A minibinder against SsrA-binding protein, mutant by mutant

The starting design is a helical minibinder of 72 residues that lays its first two helices against bacterial SsrA-binding protein, the partner of tmRNA in rescuing stalled ribosomes. All structures and binding outcomes here are computed, and none has been tested by experiment.

Target sequence: MKSDVERKLVAKNKKAYFDYEILETYETGIVLTGPEVKSIKECRVQLKGSFASVAKGGRGKPKIVTENFHISPYRYAQGEAPDPLRKRDLLLKKKEIETLADLIAREGLTLIPLELYLKKGLIKVLLGVCRGKKKHDKRDTLKQRAVNREINQGLKRFTR

Starting design: PSEMIINFYEVTQWAKENDDYDQLRSTIRNLLRENGFSVDLADELLAEIMAKEFKTAQELEDLLQDFLRAYQ

Here is the predicted structure of the unmutated complex.
């Protein structure tokens, strides 16, 4: 067990790997509550549909926050159930935050949480700098829909 | 140390390295609330954390336990 302590995968955003060209990755920390840590330890997370954005932090400093990053409420926690989709700050070096903010603003790229894992007891998010597979994937999808429609139309003609 | 303390330690070290304590303050308030303490204690706990350097998550946990004992 300890021989694999380098990282232990908790969740993987498989759809993001399909939908996006991944240009770079960054290993980040994430600011969590106690109940959220417990939920992550039980793999009760969903990365599908999540992304990260640049937000304005204290004194005008930029920060990177998660969006649609789902952590299921821990049912044994005291108090009211938290918002499972609350925005959460990612922990990166100041220089990395500045680089990512520039890339989003100037290149139109998207930040996607690709993986959530444990590394030496720390909860880490692998953050991807991504570009969508837009026109190429849309064309293939439209071709498949057209083929399926032609089959259905032919069947209707024969079933009269 | 518990996994929650390890995450708290990472937030603490990040705050000190970047001289930006907004996330740490929020984390402290959540921690106090989760353990049944007044969030009004947050600034006092933050001041104690800012005044001390931590080499391990255990040192942070020890400070936390001593702090919370004083207010039970």
């Amino acid at each position: 067990m300890k021989s694999d302590v380098e990282r232990k995968l908790v969740a993987k955003n498989k759809k993001a790997y399909f939908d996006y060209e991944i240009l770079e990755t960054y290993e980040t920390g994430i600011v969590l509550t106690g109940p959220e840590v417990k939920s992550i330890k039980e793999c009760r997370v969903q990365l599908k549909g999540s992304f990260a954005s640049v937000a304005k932090g204290g004194r005008g400093k930029p920060k990177i926050v998660t969006e649609n990053f789902h952590i299921s409420p821990y049912r044994y926690a005291q108090g009211e159930a938290p918002d499972p989709l609350r925005k959460r700050d990612l922990l990166l070096k100041k220089k990395e935050i500045e680089t990512l903010a520039d890339l989003i603003a100037r290149e139109g790229l998207t930040l996607i949480p690709l993986e959530l894992y444990l590394k030496k007891g720390l909860i880490k998010v692998l953050l991807g700098v991504c570009r969508g597979k837009k026109k190429h994937d849309k064309r293939d999808t439209l071709k498949q829909r057209a083929v399926n429609r032609e089959i259905n139309q032919g069947l209707k003609r024969f079933t009269r | 140390p518990s996994e929650m303390i390890i995450n708290f330690y990472e937030v603490t070290q990040w705050a000190k390295e970047n001289d930006d304590y907004d996330q740490l303050r929020s984390t402290i308030r959540n921690l106090l609330r989760e353990n049944g303490f007044s969030v009004d204690l947050a600034d006092e706990l933050l001041a104690e954390i800012m005044a001390k350097e931590f080499k391990t998550a255990q040192e942070l946990e020890d400070l936390l336990q001593d702090f919370l004992r004083a207010y039970q």

Helix 1 makes most of the contacts. At its middle, binder Asn7 hydrogen bonds to the backbone of target Ile30 and Leu32. Toward the binder's N terminus, Glu3 forms a salt bridge with target Lys41, Met4 rests on target Gly34, and Ile6 leans on target Leu122. Further along, Glu10 lies across target Leu91 and Leu122 and pairs with Lys124, Val11 meets target Val31, and Trp14 covers target Leu91 and Leu92, hydrogen bonding to the latter's backbone. From helix 2, Asp22 hydrogen bonds to the backbone of target Gly58, and Gln23 reaches target Val31 and Asp89.

The first mutant is Ile6Leu, which changes the helix 1 side chain lying against target Leu122. In this binder, the mutation greatly boosts predicted binding, and the mutant becomes the working design. Leu6 sits on target Gly121, which binder Glu3 now touches too, while binder Glu10 loses its contact with target Leu122. Moving the branch one carbon out from the backbone probably fits this target loop better, and leucine is also more comfortable in a helix.

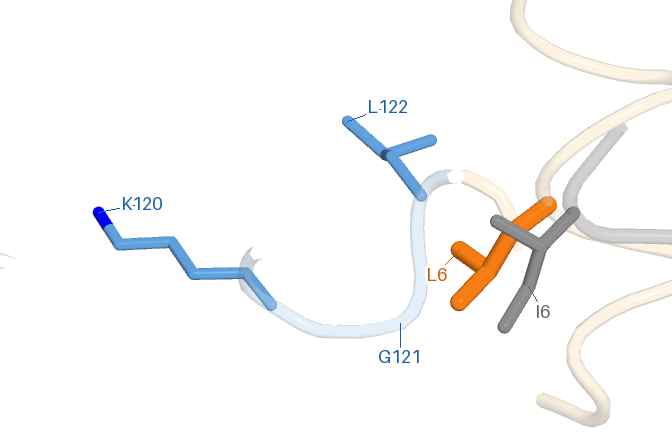
Ile6Leu beside target Lys120, Gly121 and Leu122, with the old side chain in gray, the new one in orange and target residues in blue. The close-ups each come from a single predicted structure, whose polar contacts are dashed; the discussion ignores those that don't recur across predictions.

Leu6Gln puts a polar amide in place of the leucine resting on target Gly121. Next to the working design, this variant is predicted to bind far worse, so leucine stays. Gln6 still reaches Gly121, which suggests that touching the loop is not enough. An amide pressed against it would give up water with no evident hydrogen bond in return.

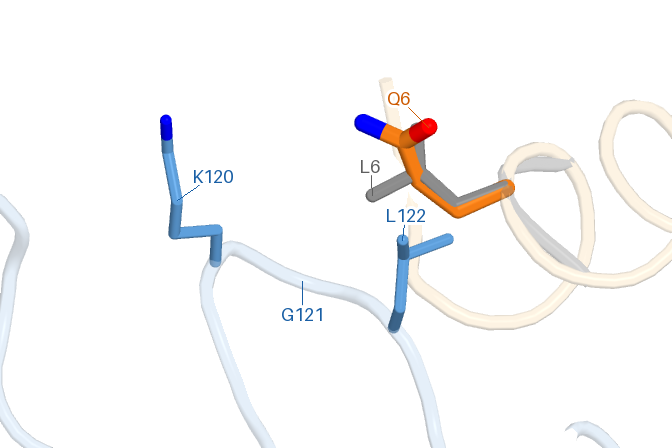
Leu6Gln with target Lys120, Gly121 and Leu122.

Asn7His + Glu34Pro alters both contact helices. In the working design, Asn7 bonds to the backbone of target Ile30 and Leu32, while binder Glu34 bonds to the backbone of target Gly34 and lies against Pro35. The binder bearing the pair is expected to engage the target far less tightly, and is set aside. It cannot be placed reliably on the target, so there are no new contacts to read. The histidine ring may not fit where the amide did, and proline may disturb helix 2, but the two effects cannot be separated.

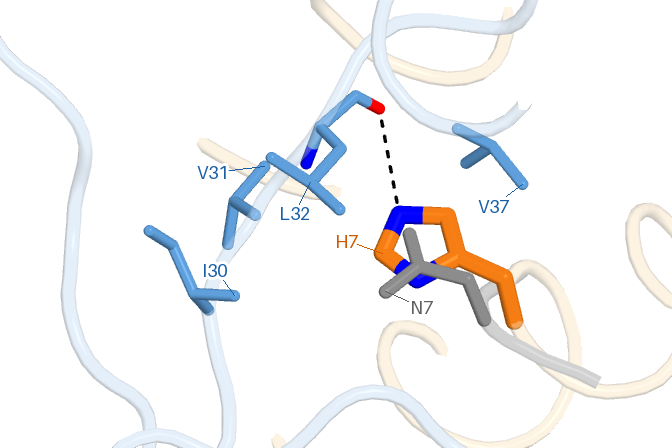
Asn7His with target Ile30, Val31, Leu32 and Val37.

Asn7Ile changes only the asparagine, swapping the amide that bonds to target Ile30 and Leu32 for a branched hydrocarbon. Carrying it, the binder is predicted to attach far less firmly, and Asn7 is retained. No trustworthy bound arrangement emerges. An isoleucine side chain cannot hydrogen bond, so it would likely cover the target's backbone groups while leaving them without a partner.

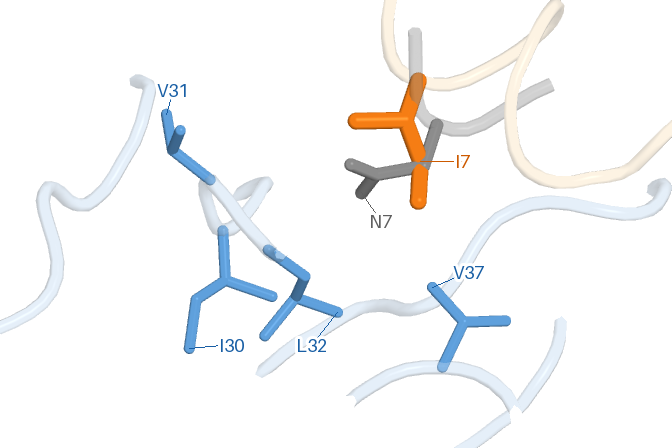
Asn7Ile with target Ile30, Val31, Leu32 and Val37.

Met4Val shortens the binder side chain that rests on target Gly34. The mutation improves predicted binding and joins Leu6 in the working design. Val4 keeps the Gly34 contact and adds target Val37, and binder Asn7 now touches Val37 as well. A compact side chain seems to let helix 1 settle more snugly against this target helix, with less flexibility to lose than methionine has.

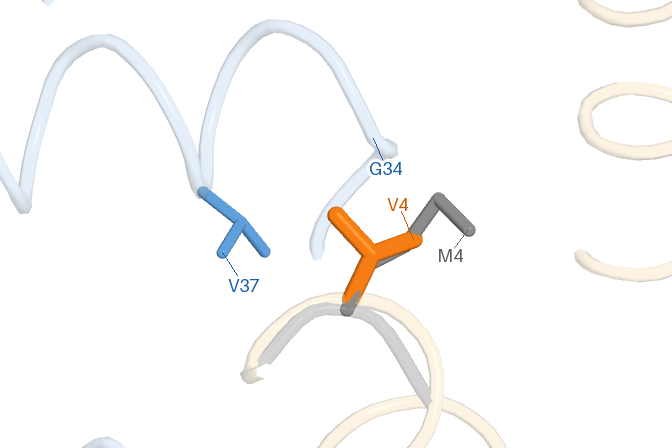
Met4Val with target Gly34 and Val37.

Val4Leu adds a carbon to the residue now in contact with target Gly34 and Val37. Compared with the working design, the variant binds worse in the prediction, and valine stays. Leu4 touches only Gly34, and binder Asn7 also loses Val37, much as things stood with methionine. All three residues are hydrophobic, so the preference is probably one of shape, with the longer two holding the helix away from Val37.

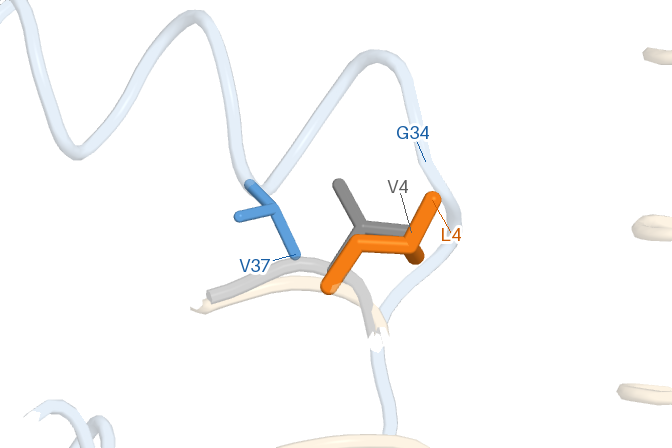
Val4Leu with target Gly34 and Val37.

Asn7Glu puts a longer, charged side chain where the asparagine bonds to the target backbone and nestles against target Leu32 and Val37. This binder is computed to engage the target far less tightly than the working design does, and is dropped. Its placement is too uncertain to interpret. Asparagine can both donate and accept hydrogen bonds, whereas a carboxylate only accepts and is costly to bury, which plausibly accounts for the loss.

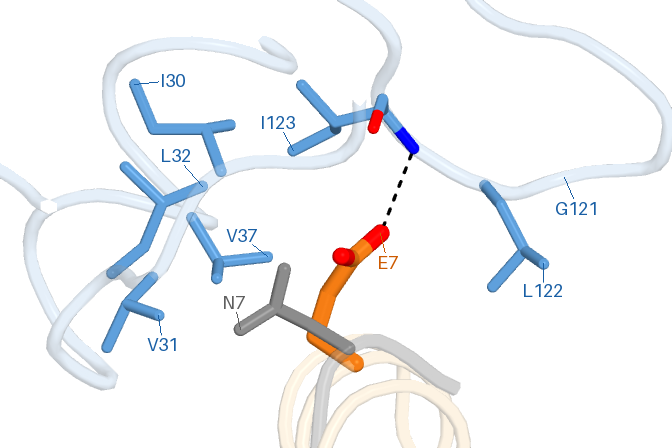
Asn7Glu among target Ile30, Val31, Leu32, Val37 and the stretch from Gly121 to Ile123.

Glu3Asn + Asn30Phe comes next. Binder Glu3 forms the salt bridge with target Lys41 and touches Gly121, while Asn30, on helix 2, only grazes target Thr33. With both mutations, the binder is expected to attach less firmly, and neither is kept. Asn3 hydrogen bonds to Lys41 and the Gly121 backbone, Phe30 lies on target Thr33 and Pro82, and binder Val4 picks up target Lys38. Losing the charge pair may outweigh these additions, although the phenylalanine could carry a cost of its own.

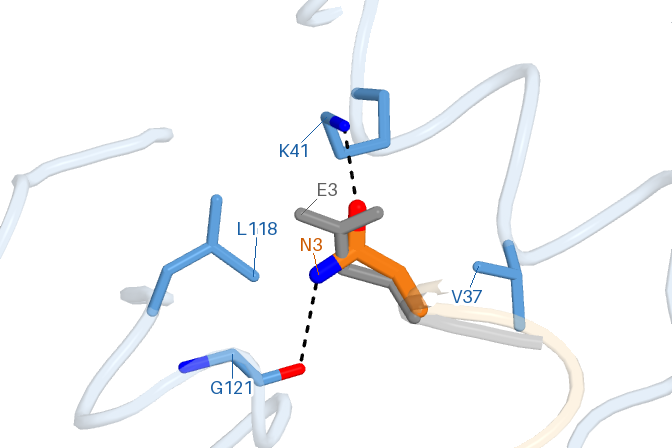
Glu3Asn with target Val37, Lys41, Leu118 and Gly121.

Glu3Trp replaces the same glutamate, the partner of target Lys41, with a large aromatic residue. In this binder, it reduces predicted binding, so Glu3 remains. The tryptophan spreads over target Val37, Ile40, Lys41, Leu118 and Ile123, but the salt bridge is gone. Since this mutation comes alone, it argues more directly that pairing with the lysine is worth more than extra hydrophobic contact here.

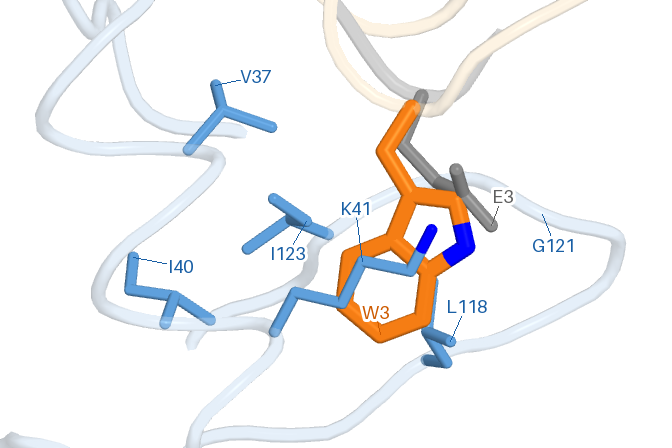
Glu3Trp with target Val37, Ile40, Lys41, Leu118, Gly121 and Ile123.

Val11Met lengthens the binder side chain that meets target Val31. Set beside the working design, the variant is predicted to bind worse, and is not taken forward. Met11 still touches Val31. Elsewhere, binder Asp20 gains a hydrogen bond to the backbone of target Gly58, and binder Glu34 loses its bond to target Gly34. These distant changes suggest that the extra bulk shifts the way the binder sits.

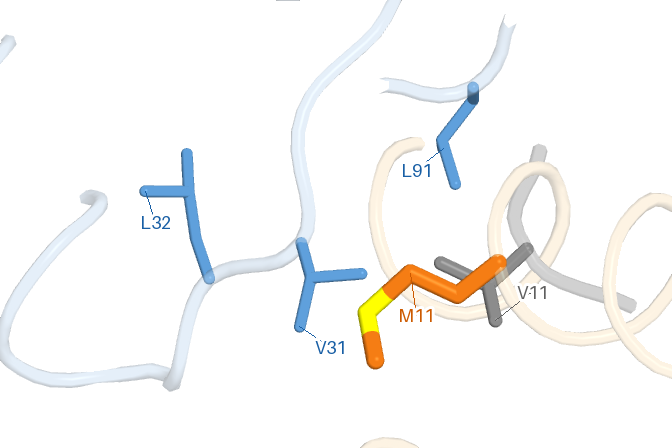
Val11Met with target Val31, Leu32 and Leu91.

Leu6Phe brings an aromatic ring to the binder position over target Gly121. As modelled, the binder bearing it engages the target about as tightly as the working design, which keeps its leucine. Phe6 touches both Gly121 and Leu122, to no clear advantage. Taken with isoleucine and glutamine, this suggests that the site favors a nonpolar side chain without a branch at the beta carbon, and is fairly relaxed about size.

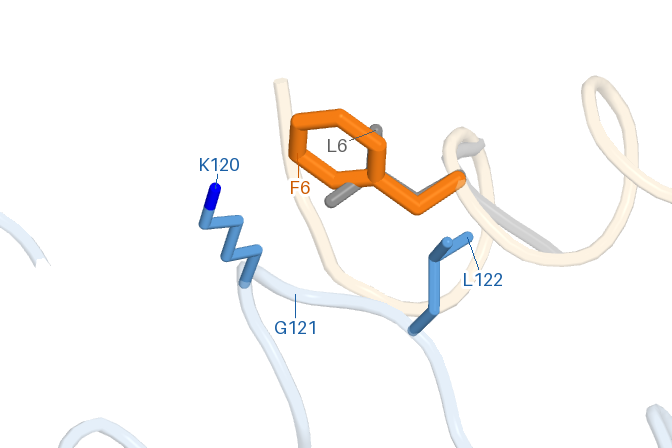
Leu6Phe with target Lys120, Gly121 and Leu122.

Gln23Pro + Glu48Gln pairs mutations in helices 2 and 3. Binder Gln23 lies against target Val31 and Asp89 and hydrogen bonds to the aspartate, whereas Glu48 has no lasting contact with the target. Carrying both, the binder is predicted to attach more firmly, and both enter the working design. Pro23 only brushes Val31 and Asp89, and Gln48 stays out of the interface. However, the backbone of binder Asp19 now bonds to target Lys61, and binder Asn30 settles onto target Thr33. Proline is often tolerated near the start of a helix and may adjust the seating of helix 2 and the preceding loop, but neither mutation is tested alone, so the gain belongs to the pair.

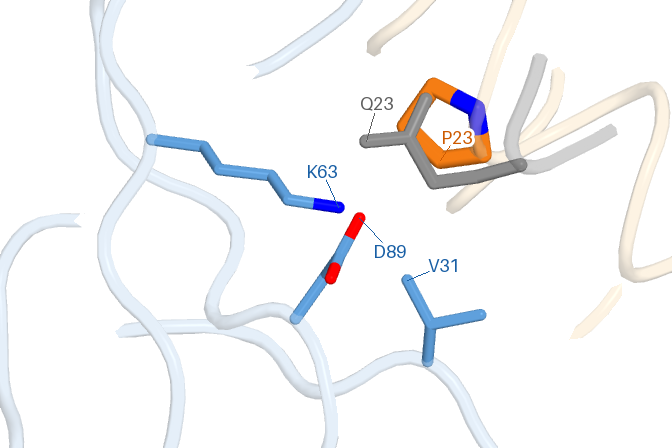
Gln23Pro with target Val31, Lys63 and Asp89.

Asn35Arg adds a positive charge at a helix 2 position that makes no consistent contact with the target. The mutation leaves predicted binding essentially unaltered, and is not adopted. Arg35 finds no regular partner on the target either, which is presumably why the exchange matters so little.

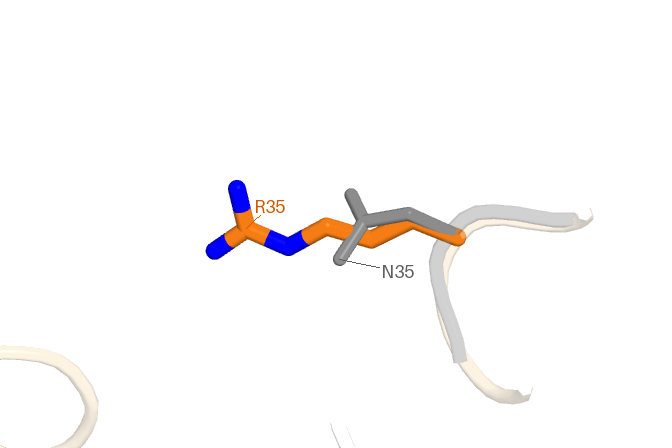
Asn35Arg on the binder, with no target residue near enough to be drawn.

Glu10Arg reverses the charge of a residue that, in the working design, lies across target Leu91 and Leu122 and pairs with Lys124. This variant is computed to bind far worse, and the glutamate stays. The prediction gives no dependable position for the binder. The likely trouble is that a salt bridge gives way to repulsion from Lys124, perhaps compounded by the greater length of arginine.

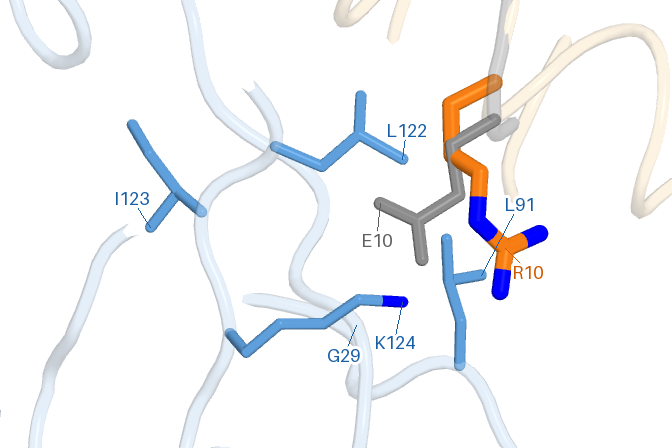
Glu10Arg with target Gly29, Leu91, Leu122, Ile123 and Lys124.

Asn7Leu + Asp22Thr changes two binder residues that hydrogen bond to the target backbone, Asn7 at Ile30 and Leu32 and Asp22 at Gly58. The binder bearing them is expected to engage the target far less tightly than the working design, and both are discarded. Leu7 still touches Leu32 but has neither the hydrogen bonds nor the Val37 contact, and Thr22 scarcely reaches Gly58. Binder Val4 also loses target Gly34, and binder Val11 loses target Val31. A loosening of helix 1 without its asparagine would fit the earlier mutants, though Thr22 may contribute.

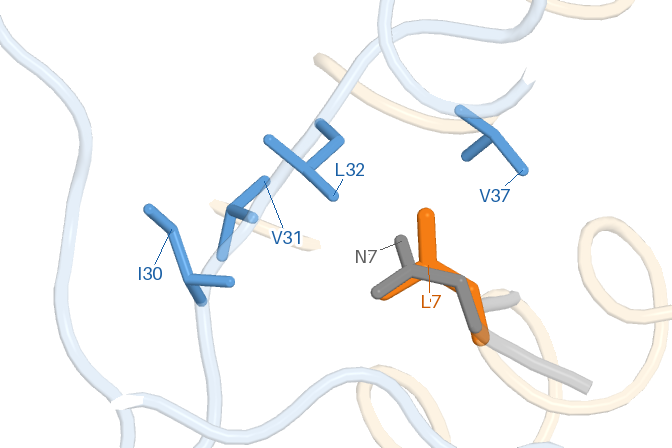
Asn7Leu with target Ile30, Val31, Leu32 and Val37.

Val11Leu + Trp14Leu changes neighboring turns of helix 1. Val11 sits against target Val31, and Trp14 covers target Leu91 while bonding to the backbone of Leu92. With the two leucines, the binder is predicted to attach far less firmly, and the working design stands. There is no reliable complex to inspect. Leucine lacks the broad face and ring NH of tryptophan, and at position 11 it may crowd the interface as methionine seems to, so either mutation or both could be responsible.

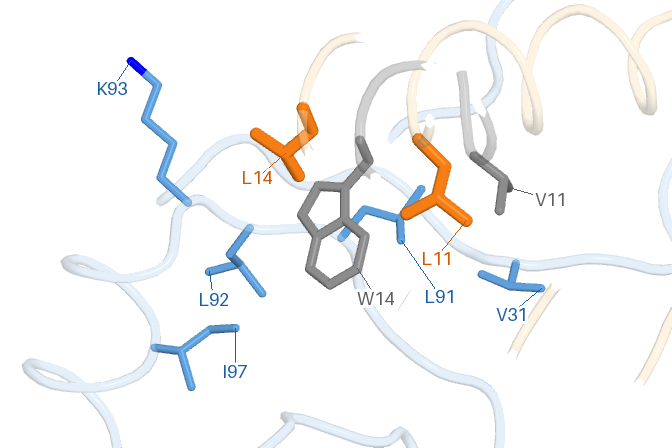
Val11Leu + Trp14Leu with target Val31, Leu91, Leu92, Lys93 and Ile97.

Asn7Thr + Glu34Lys offers a hydroxyl in place of the amide bonded to target Ile30 and Leu32, and reverses the charge of the binder residue that meets target Gly34 and Pro35. Together the mutations sharply reduce predicted binding, and neither is kept. How this mutant would sit remains unresolved. Threonine is polar but probably too short to bridge the same backbone groups, and lysine cannot accept a hydrogen bond as glutamate does. Their shares of the loss are unknown.

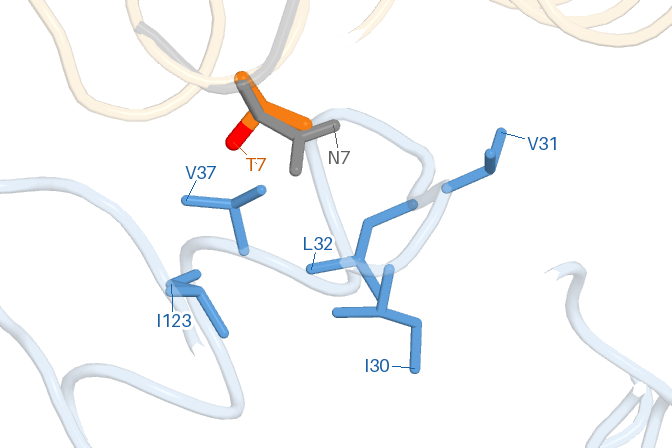
Asn7Thr, with the mutant laid onto the pose of the working design, beside target Ile30, Val31, Leu32, Val37 and Ile123.

The best design of the series carries Met4Val + Ile6Leu + Gln23Pro + Glu48Gln. It is predicted to bind far better than the starting design, and its interface is modelled with confidence.

Final design: PSEVILNFYEVTQWAKENDDYDPLRSTIRNLLRENGFSVDLADELLAQIMAKEFKTAQELEDLLQDFLRAYQ

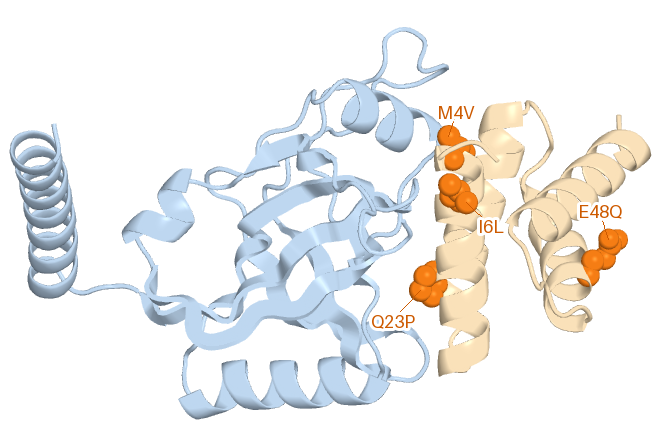
The whole final complex, with the target in pale blue, the binder in pale orange and the side chains that differ from the start as orange spheres.

Against this target, the predictions favor a helix with asparagine at binder position 7, its amide bonded to the backbone of target Ile30 and Leu32. Every mutant lacking it fares far worse, including the single changes to isoleucine and glutamate. Around it they favor nonpolar side chains of particular shapes: a compact valine at position 4 against target Gly34 and Val37, leucine or phenylalanine at position 6 over target Gly121, and valine at position 11 against target Val31. Glutamates at positions 3 and 10 answer target Lys41 and Lys124. Tryptophan at position 14, on target Leu91 and Leu92, looks worth keeping, although it is only replaced as part of a pair.

Beyond that core, binder Asn18, Asp22 and Glu34 hydrogen bond to the target backbone at Lys94, Gly58 and Gly34 respectively. Pro23 with Gln48 is favored as a combination, and comes with contacts from binder Asp19 to target Lys61 and from binder Asn30 to target Thr33. The predictions argue against longer side chains at positions 4 and 11, isoleucine or glutamine at position 6, a positive charge at position 10, and trading a salt bridge or the hydrogen bonds of Asn7 for more hydrophobic surface.